Nanobody substitutions against H0018 of bacteriophage VT1-Sakai

A tyrosine on one strand of H0018, a protein of bacteriophage VT1-Sakai, stood out in the site addressed by this 119-residue nanobody. It offered both an aromatic face and a hydroxyl group, and it shared the site with the target's N-terminal loop.

Target sequence: MANPNILNVTSIIGNSLTVAVGTSATQLASNAASSGKVFKINSILIANIDGTSAADVTVNIYSAAALGGTGLAIASTISVPADASLIVTDKTTSFYLLENQSIGAIAGTASDLVATISFEEIT

Starting nanobody: QVQLVESGGGLVQAGGSLRLSCAASGITSDDYAYGWYRQAPGKERELVAGIFEKIGYTYYADSVKGRFTISRDNAKNTVYLQMNSLKPEDTAVYYCAALDFGDNYKKYWGQGTQVTVSS

Residues were numbered sequentially along each chain, with no antibody numbering scheme. Every structure and every effect on binding described here was computed, and none was measured.

In the starting model, binder residues D31, F52, K54, I55 and F101 gathered around that tyrosine, target Y96. Binder A33, L47 and L99 lay against target L7 in the N-terminal loop, while binder Y105 reached target I12, E120 and I122. Each candidate was made from the best design so far, the incumbent, and compared with it.

(1) The first candidate changed F to L at position 52, in CDR2, and underperformed the starting design in silico. The phenylalanine had rested against target I6 and Y96, bridging loop and strand. With leucine, the complex could not be modelled reliably. Leucine is hydrophobic but smaller and not flat, so the shape of the ring may have mattered. F52 stayed.

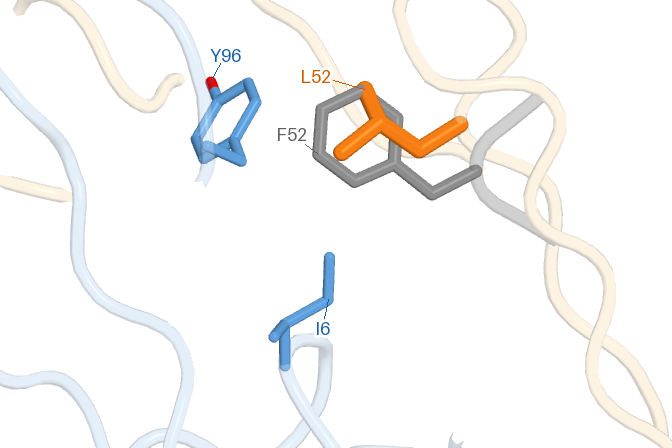
F to L at binder position 52 near target I6 and Y96, with the old side chain in gray, the new one in orange and target residues in blue. Only one of the repeated predictions is pictured each time, with dashes for its possible hydrogen bonds; the text goes by what most predictions agree on, which may be fewer bonds.

(2) L to M at position 99, in CDR3, scored about level with the incumbent. Leucine had touched target L7, whereas the longer, more flexible methionine met target V9 instead. Trading one hydrophobic contact for another apparently brought no net gain, and the substitution was not kept.

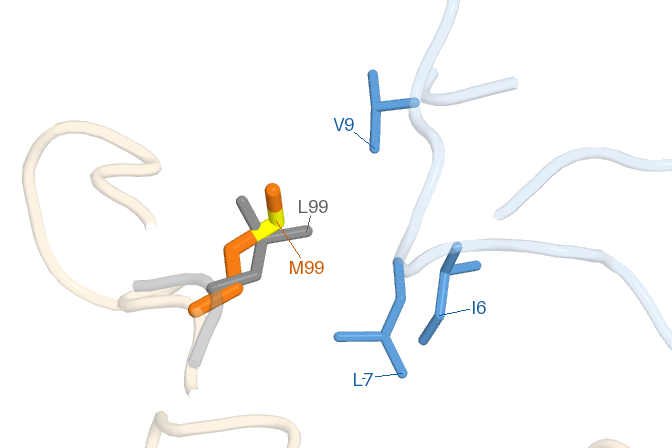
L to M at binder position 99, with target I6, L7 and V9.

(3) A to T at position 33, in CDR1, together with L to R at position 99, was predicted to bind far more tightly. Alanine had touched only target L7; threonine kept that contact, added one with I6 and hydrogen-bonded to the I6 backbone. Arginine lay along both L7 and V9 and hydrogen-bonded to the L7 backbone. Elsewhere, binder Y57 gained a hydrogen bond to target N3 and binder F101 reached target V9, while binder Y37 lost its bond to the L7 backbone. A loop often leaves backbone groups free beside greasy side chains, and both new residues seemed suited to that mixture, although their shares of the gain could not be separated. This candidate became the incumbent.

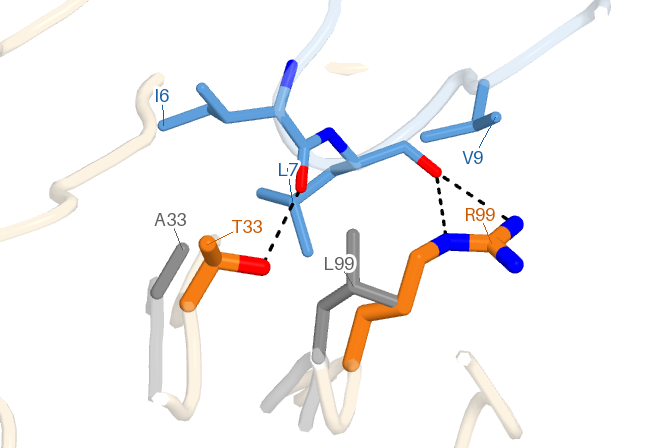
A to T at binder position 33 and L to R at position 99, with target I6, L7 and V9.

(4) Combining F to V at position 52 with A to E at position 97, in CDR3, proved far inferior by the score. No dependable binding arrangement emerged. Valine removed the ring that had met target I6 and Y96, and glutamate put a charge where alanine had just grazed target L7. Either could have been responsible, and both were dropped.

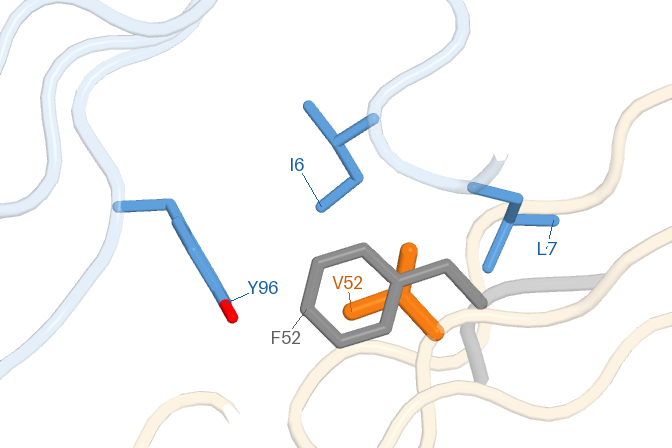
F to V at binder position 52, with target I6, L7 and Y96.

(5) The next candidate carried G to N at position 35, in CDR1, and F to H at position 52, and it scored far below the incumbent. Glycine had only brushed target L7, whereas asparagine hydrogen-bonded to its backbone. Histidine kept contact with target Y96 but not I6. The nanobody shifted, gaining contacts that included a salt bridge from its D31 to target K40, while its T33 lost target I6 and its L47 lost target L7. The new polar bonds apparently did not repay the disturbed grip on the loop, and neither substitution was kept.

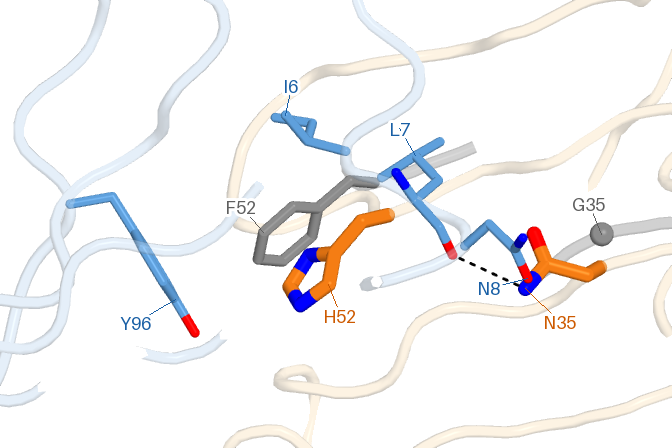
G to N at binder position 35 and F to H at position 52, with target I6, L7, N8 and Y96.

(6) S to Y at position 29, in CDR1, left predicted binding essentially unchanged. Neither serine nor tyrosine made lasting contact with the target, so the added ring had no evident partner. The incumbent stood.

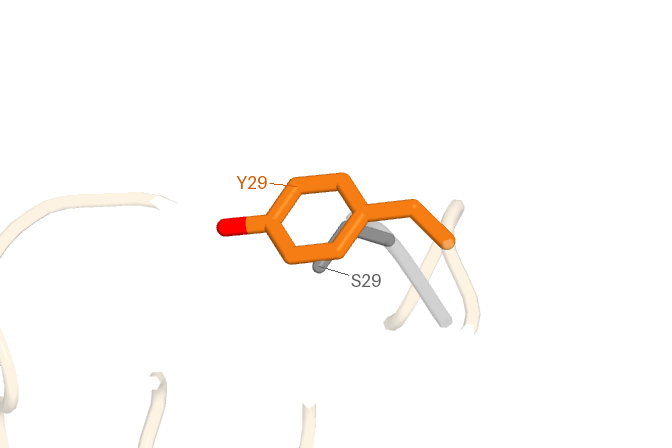
S to Y at binder position 29, with no target residue close enough to be drawn.

(7) With G to F at position 50, in CDR2, the nanobody was predicted to bind far more weakly. Glycine had sat at the edge of contact with target I6 and L7, and the phenylalanine version could not be placed with confidence. A bulky ring probably took up room that the loop needed. Glycine remained.

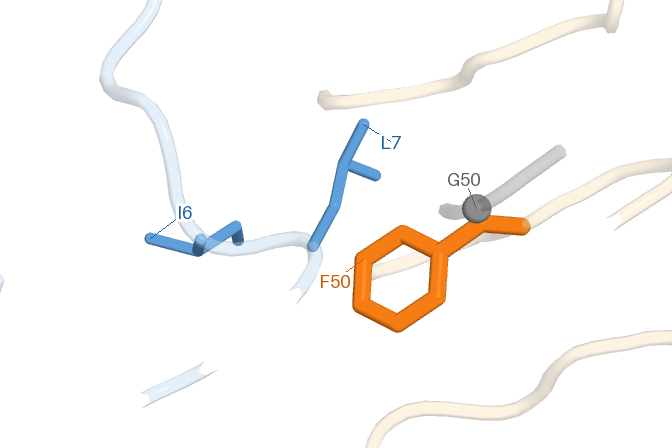
G to F at binder position 50, with target I6 and L7.

(8) F to L at position 101, in CDR3, underperformed by a wide margin in silico. Phenylalanine had nestled among target I6, V9, Y96 and I122, with its backbone hydrogen-bonded to K40 and Y96. Leucine retained only a nonpolar contact with Y96. Binder T33 also lost its bond to the target I6 backbone, and binder Y57 exchanged its bond to target N3 for one to the P4 backbone. Leucine seemed too small to span this hydrophobic patch and was rejected.

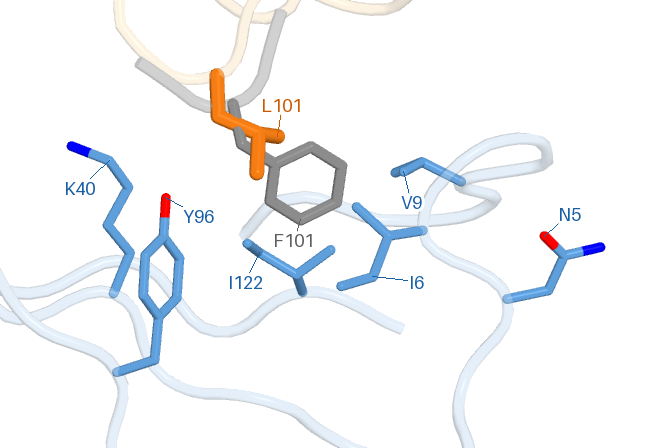
F to L at binder position 101, with target I6, V9, K40, Y96 and I122 among the residues drawn.

(9) Y to F at position 34, in CDR1, paired with F to S at position 101, also scored far below the incumbent. The model found no trustworthy pose. Position 34, which had only skimmed target L7, lost a hydroxyl, while position 101 lost its whole ring. Given the leucine result, serine was a plausible cause, but a contribution from position 34 could not be excluded. Neither was carried forward.

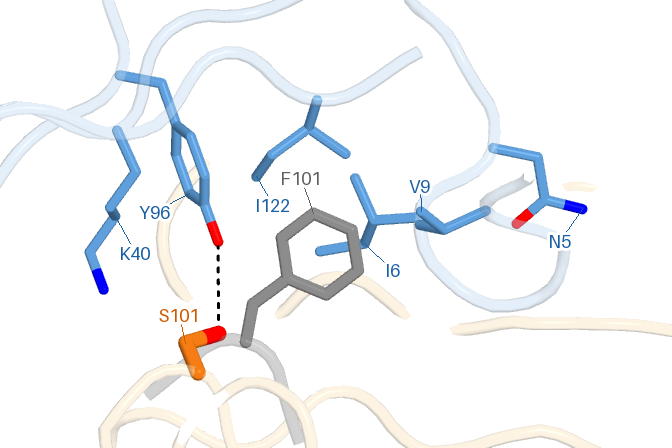
F to S at binder position 101, with target I6, V9, K40, Y96 and I122 among the residues drawn.

(10) F to Y at position 52 was far inferior by the score. The only addition was a hydroxyl on the ring that had met target I6 and Y96, yet the placement of the nanobody became uncertain. Aromaticity alone was therefore not enough. Together with the earlier variants, this suggested a snug, nonpolar space matched to phenylalanine, which was retained.

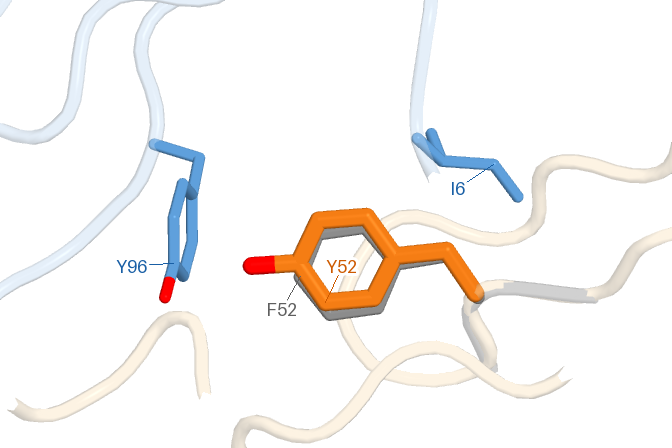
F to Y at binder position 52, with the variant laid onto the earlier design's pose beside target I6 and Y96.

(11) The candidate with Y to N at position 34 was predicted to bind much more weakly. Both residues made only glancing contact with target L7, so the differences lay elsewhere. Binder Y57 lost its hydrogen bond to target N3, binder R99 its nonpolar contact with L7 and binder F101 its contact with I6, although binder D31 gained a salt bridge to target K40. The tyrosine may have supported the binding loops from within the nanobody, and it stayed.

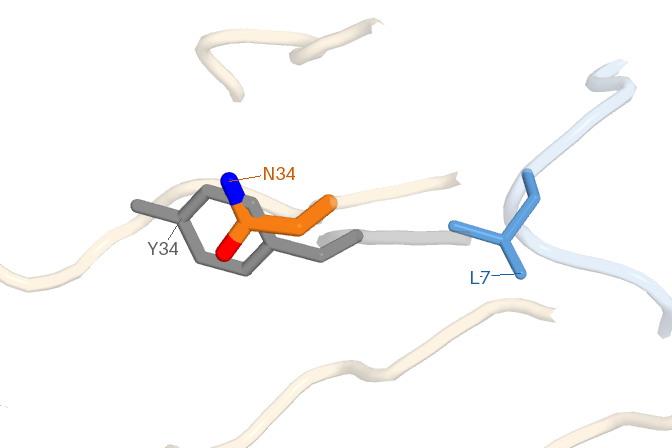
Y to N at binder position 34, with target L7.

(12) D to Y at position 31, in CDR1, along with Y to L at position 34, heavily underperformed the incumbent in silico. Aspartate had leaned against target Y96 and hydrogen-bonded to it, but the candidate gave no reliable complex in which to examine its replacement. Losing that bond, losing the proposed support from binder Y34, or both could have explained the result. The pair was discarded.

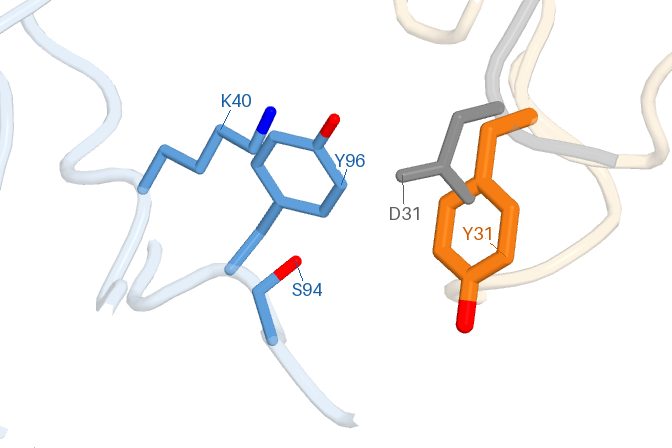
D to Y at binder position 31, with target K40, S94 and Y96.

(13) F to H at position 52 plus F to L at position 101 scored far lower than the incumbent, and no convincing pose was obtained. Both phenylalanines had touched target I6 and Y96, so replacing them together probably undermined the link between loop and strand. Leucine at 101 had already been costly alone, leaving the share due to histidine unknown. Both phenylalanines stayed.

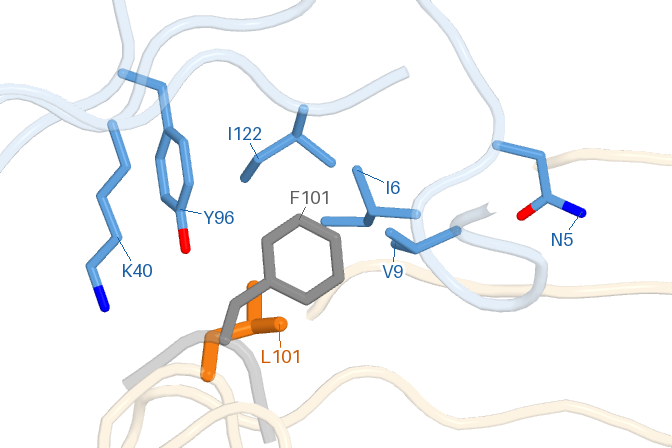
F to L at binder position 101, shown with target residues including I6, V9, K40, Y96 and I122.

(14) F to W at position 101 outperformed the incumbent in silico. Tryptophan preserved the contacts with target I6, V9, Y96 and I122 and extended them to V38. It also hydrogen-bonded to the I6 backbone, a bond that the indole NH can offer and a phenyl ring cannot. The binder's backbone bond to target K40 persisted, though the one to Y96 was lost. The larger ring seemed to fill the patch that leucine had left partly empty, and this candidate became the incumbent.

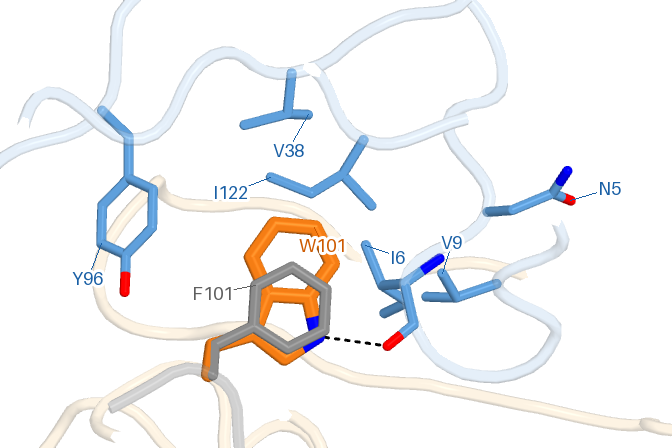
F to W at binder position 101, with target N5, I6, V9, V38, Y96 and I122.

(15) G to N at position 56, in CDR2, scored on a par with the incumbent. Its binder neighbours I55 and Y57 engaged the target, but neither glycine nor asparagine did so consistently. The substitution appeared tolerated and was not adopted.

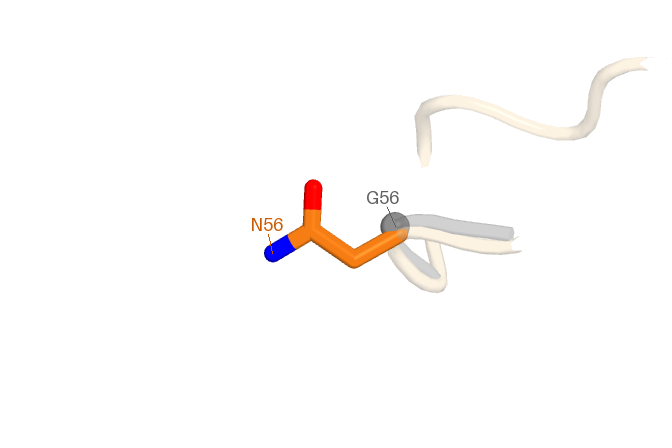
G to N at binder position 56, with no target residue near enough to be drawn.

(16) G to N at position 56, now joined by K to L at position 107 in CDR3, made no appreciable difference to predicted binding. Position 56 again stayed clear of the target. Lysine had hydrogen-bonded to target N8 and the L7 backbone, whereas leucine merely brushed L7. Since the asparagine had been neutral alone, those bonds seemed to add little, perhaps because water could satisfy the same groups. The incumbent was kept.

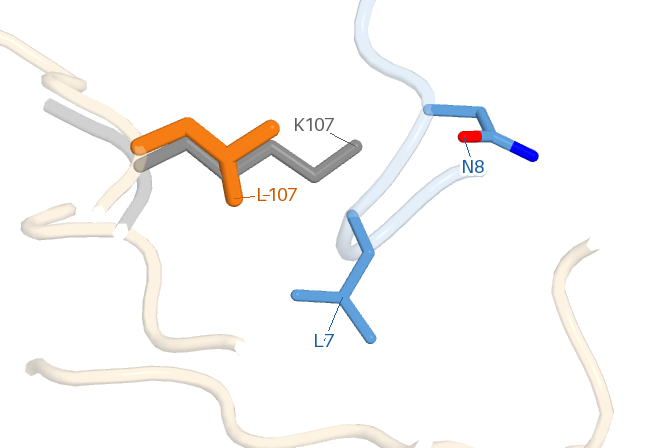
K to L at binder position 107, with target L7 and N8.

(17) K to R at position 106, in CDR3, was predicted to weaken binding greatly. Both residues are positively charged, and neither held any persistent contact with the target. The contacts did not explain this result. Lysine was retained.

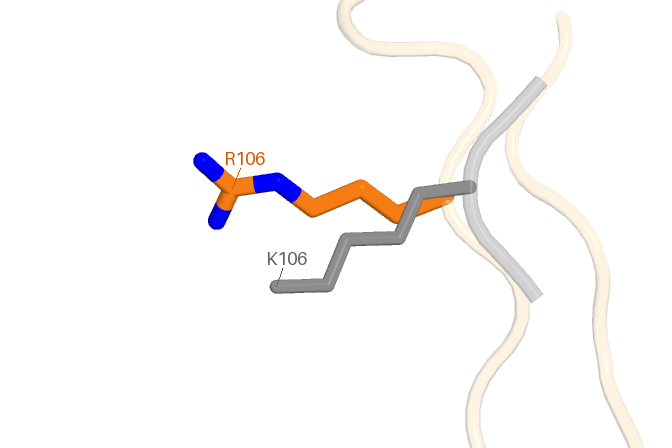
K to R at binder position 106, with no target residue within drawing range.

(18) E to D at position 53, in CDR2, was neither superior nor inferior by the score. The side chain was shortened but kept its charge, and neither version had a stable partner on the target. The incumbent remained in place.

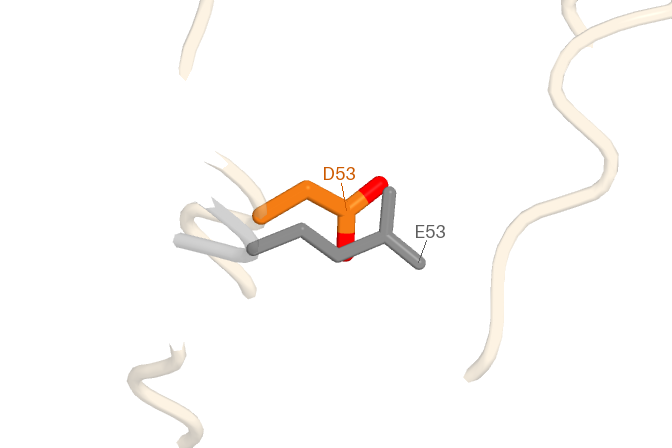
E to D at binder position 53, with no target residue close enough to appear.

The best design overall was candidate 14, which carried A to T at position 33, L to R at position 99 and F to W at position 101. It was predicted to bind far more tightly than the starting nanobody, and its interface was modelled with confidence.

Final nanobody: QVQLVESGGGLVQAGGSLRLSCAASGITSDDYTYGWYRQAPGKERELVAGIFEKIGYTYYADSVKGRFTISRDNAKNTVYLQMNSLKPEDTAVYYCAARDWGDNYKKYWGQGTQVTVSS

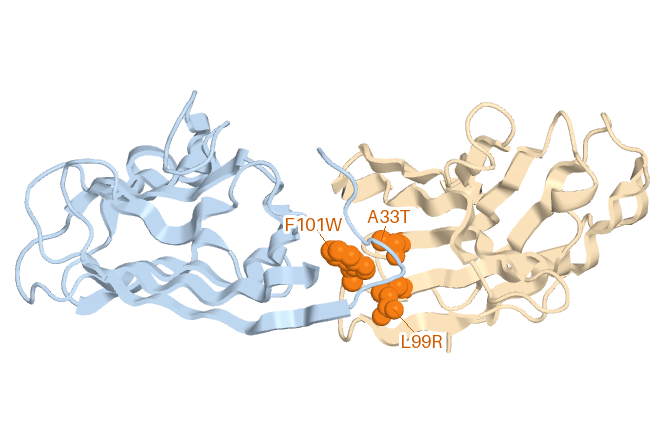
The whole final complex, with the target in pale blue, the binder in pale orange and the side chains that differ from the start as orange spheres.

For this target, the predictions favored a binder that held the N-terminal loop and the region around Y96 together. Binder position 101 did best with tryptophan, which covered target I6, V9, V38, Y96 and I122 while bonding to the loop backbone. Position 52 favored phenylalanine against target I6 and Y96. Threonine at 33 and arginine at 99, tested as a pair, combined nonpolar contact with hydrogen bonds to the backbone of target I6 and L7. Binder D31, Y37, L47, K54, I55, Y57, G102 and Y105 contributed further contacts, but none was varied alone.

The predictions disfavored a smaller side chain at binder position 101, every replacement tried at 52, and bulk at 50. They also favored leaving binder Y34 and K106 alone, despite their having little or no direct contact. The substitutions tried at 29, 53, 56 and 107 were tolerated without gain. New polar bonds accompanied a predicted improvement only where the hydrophobic grip on target I6 and L7 was preserved.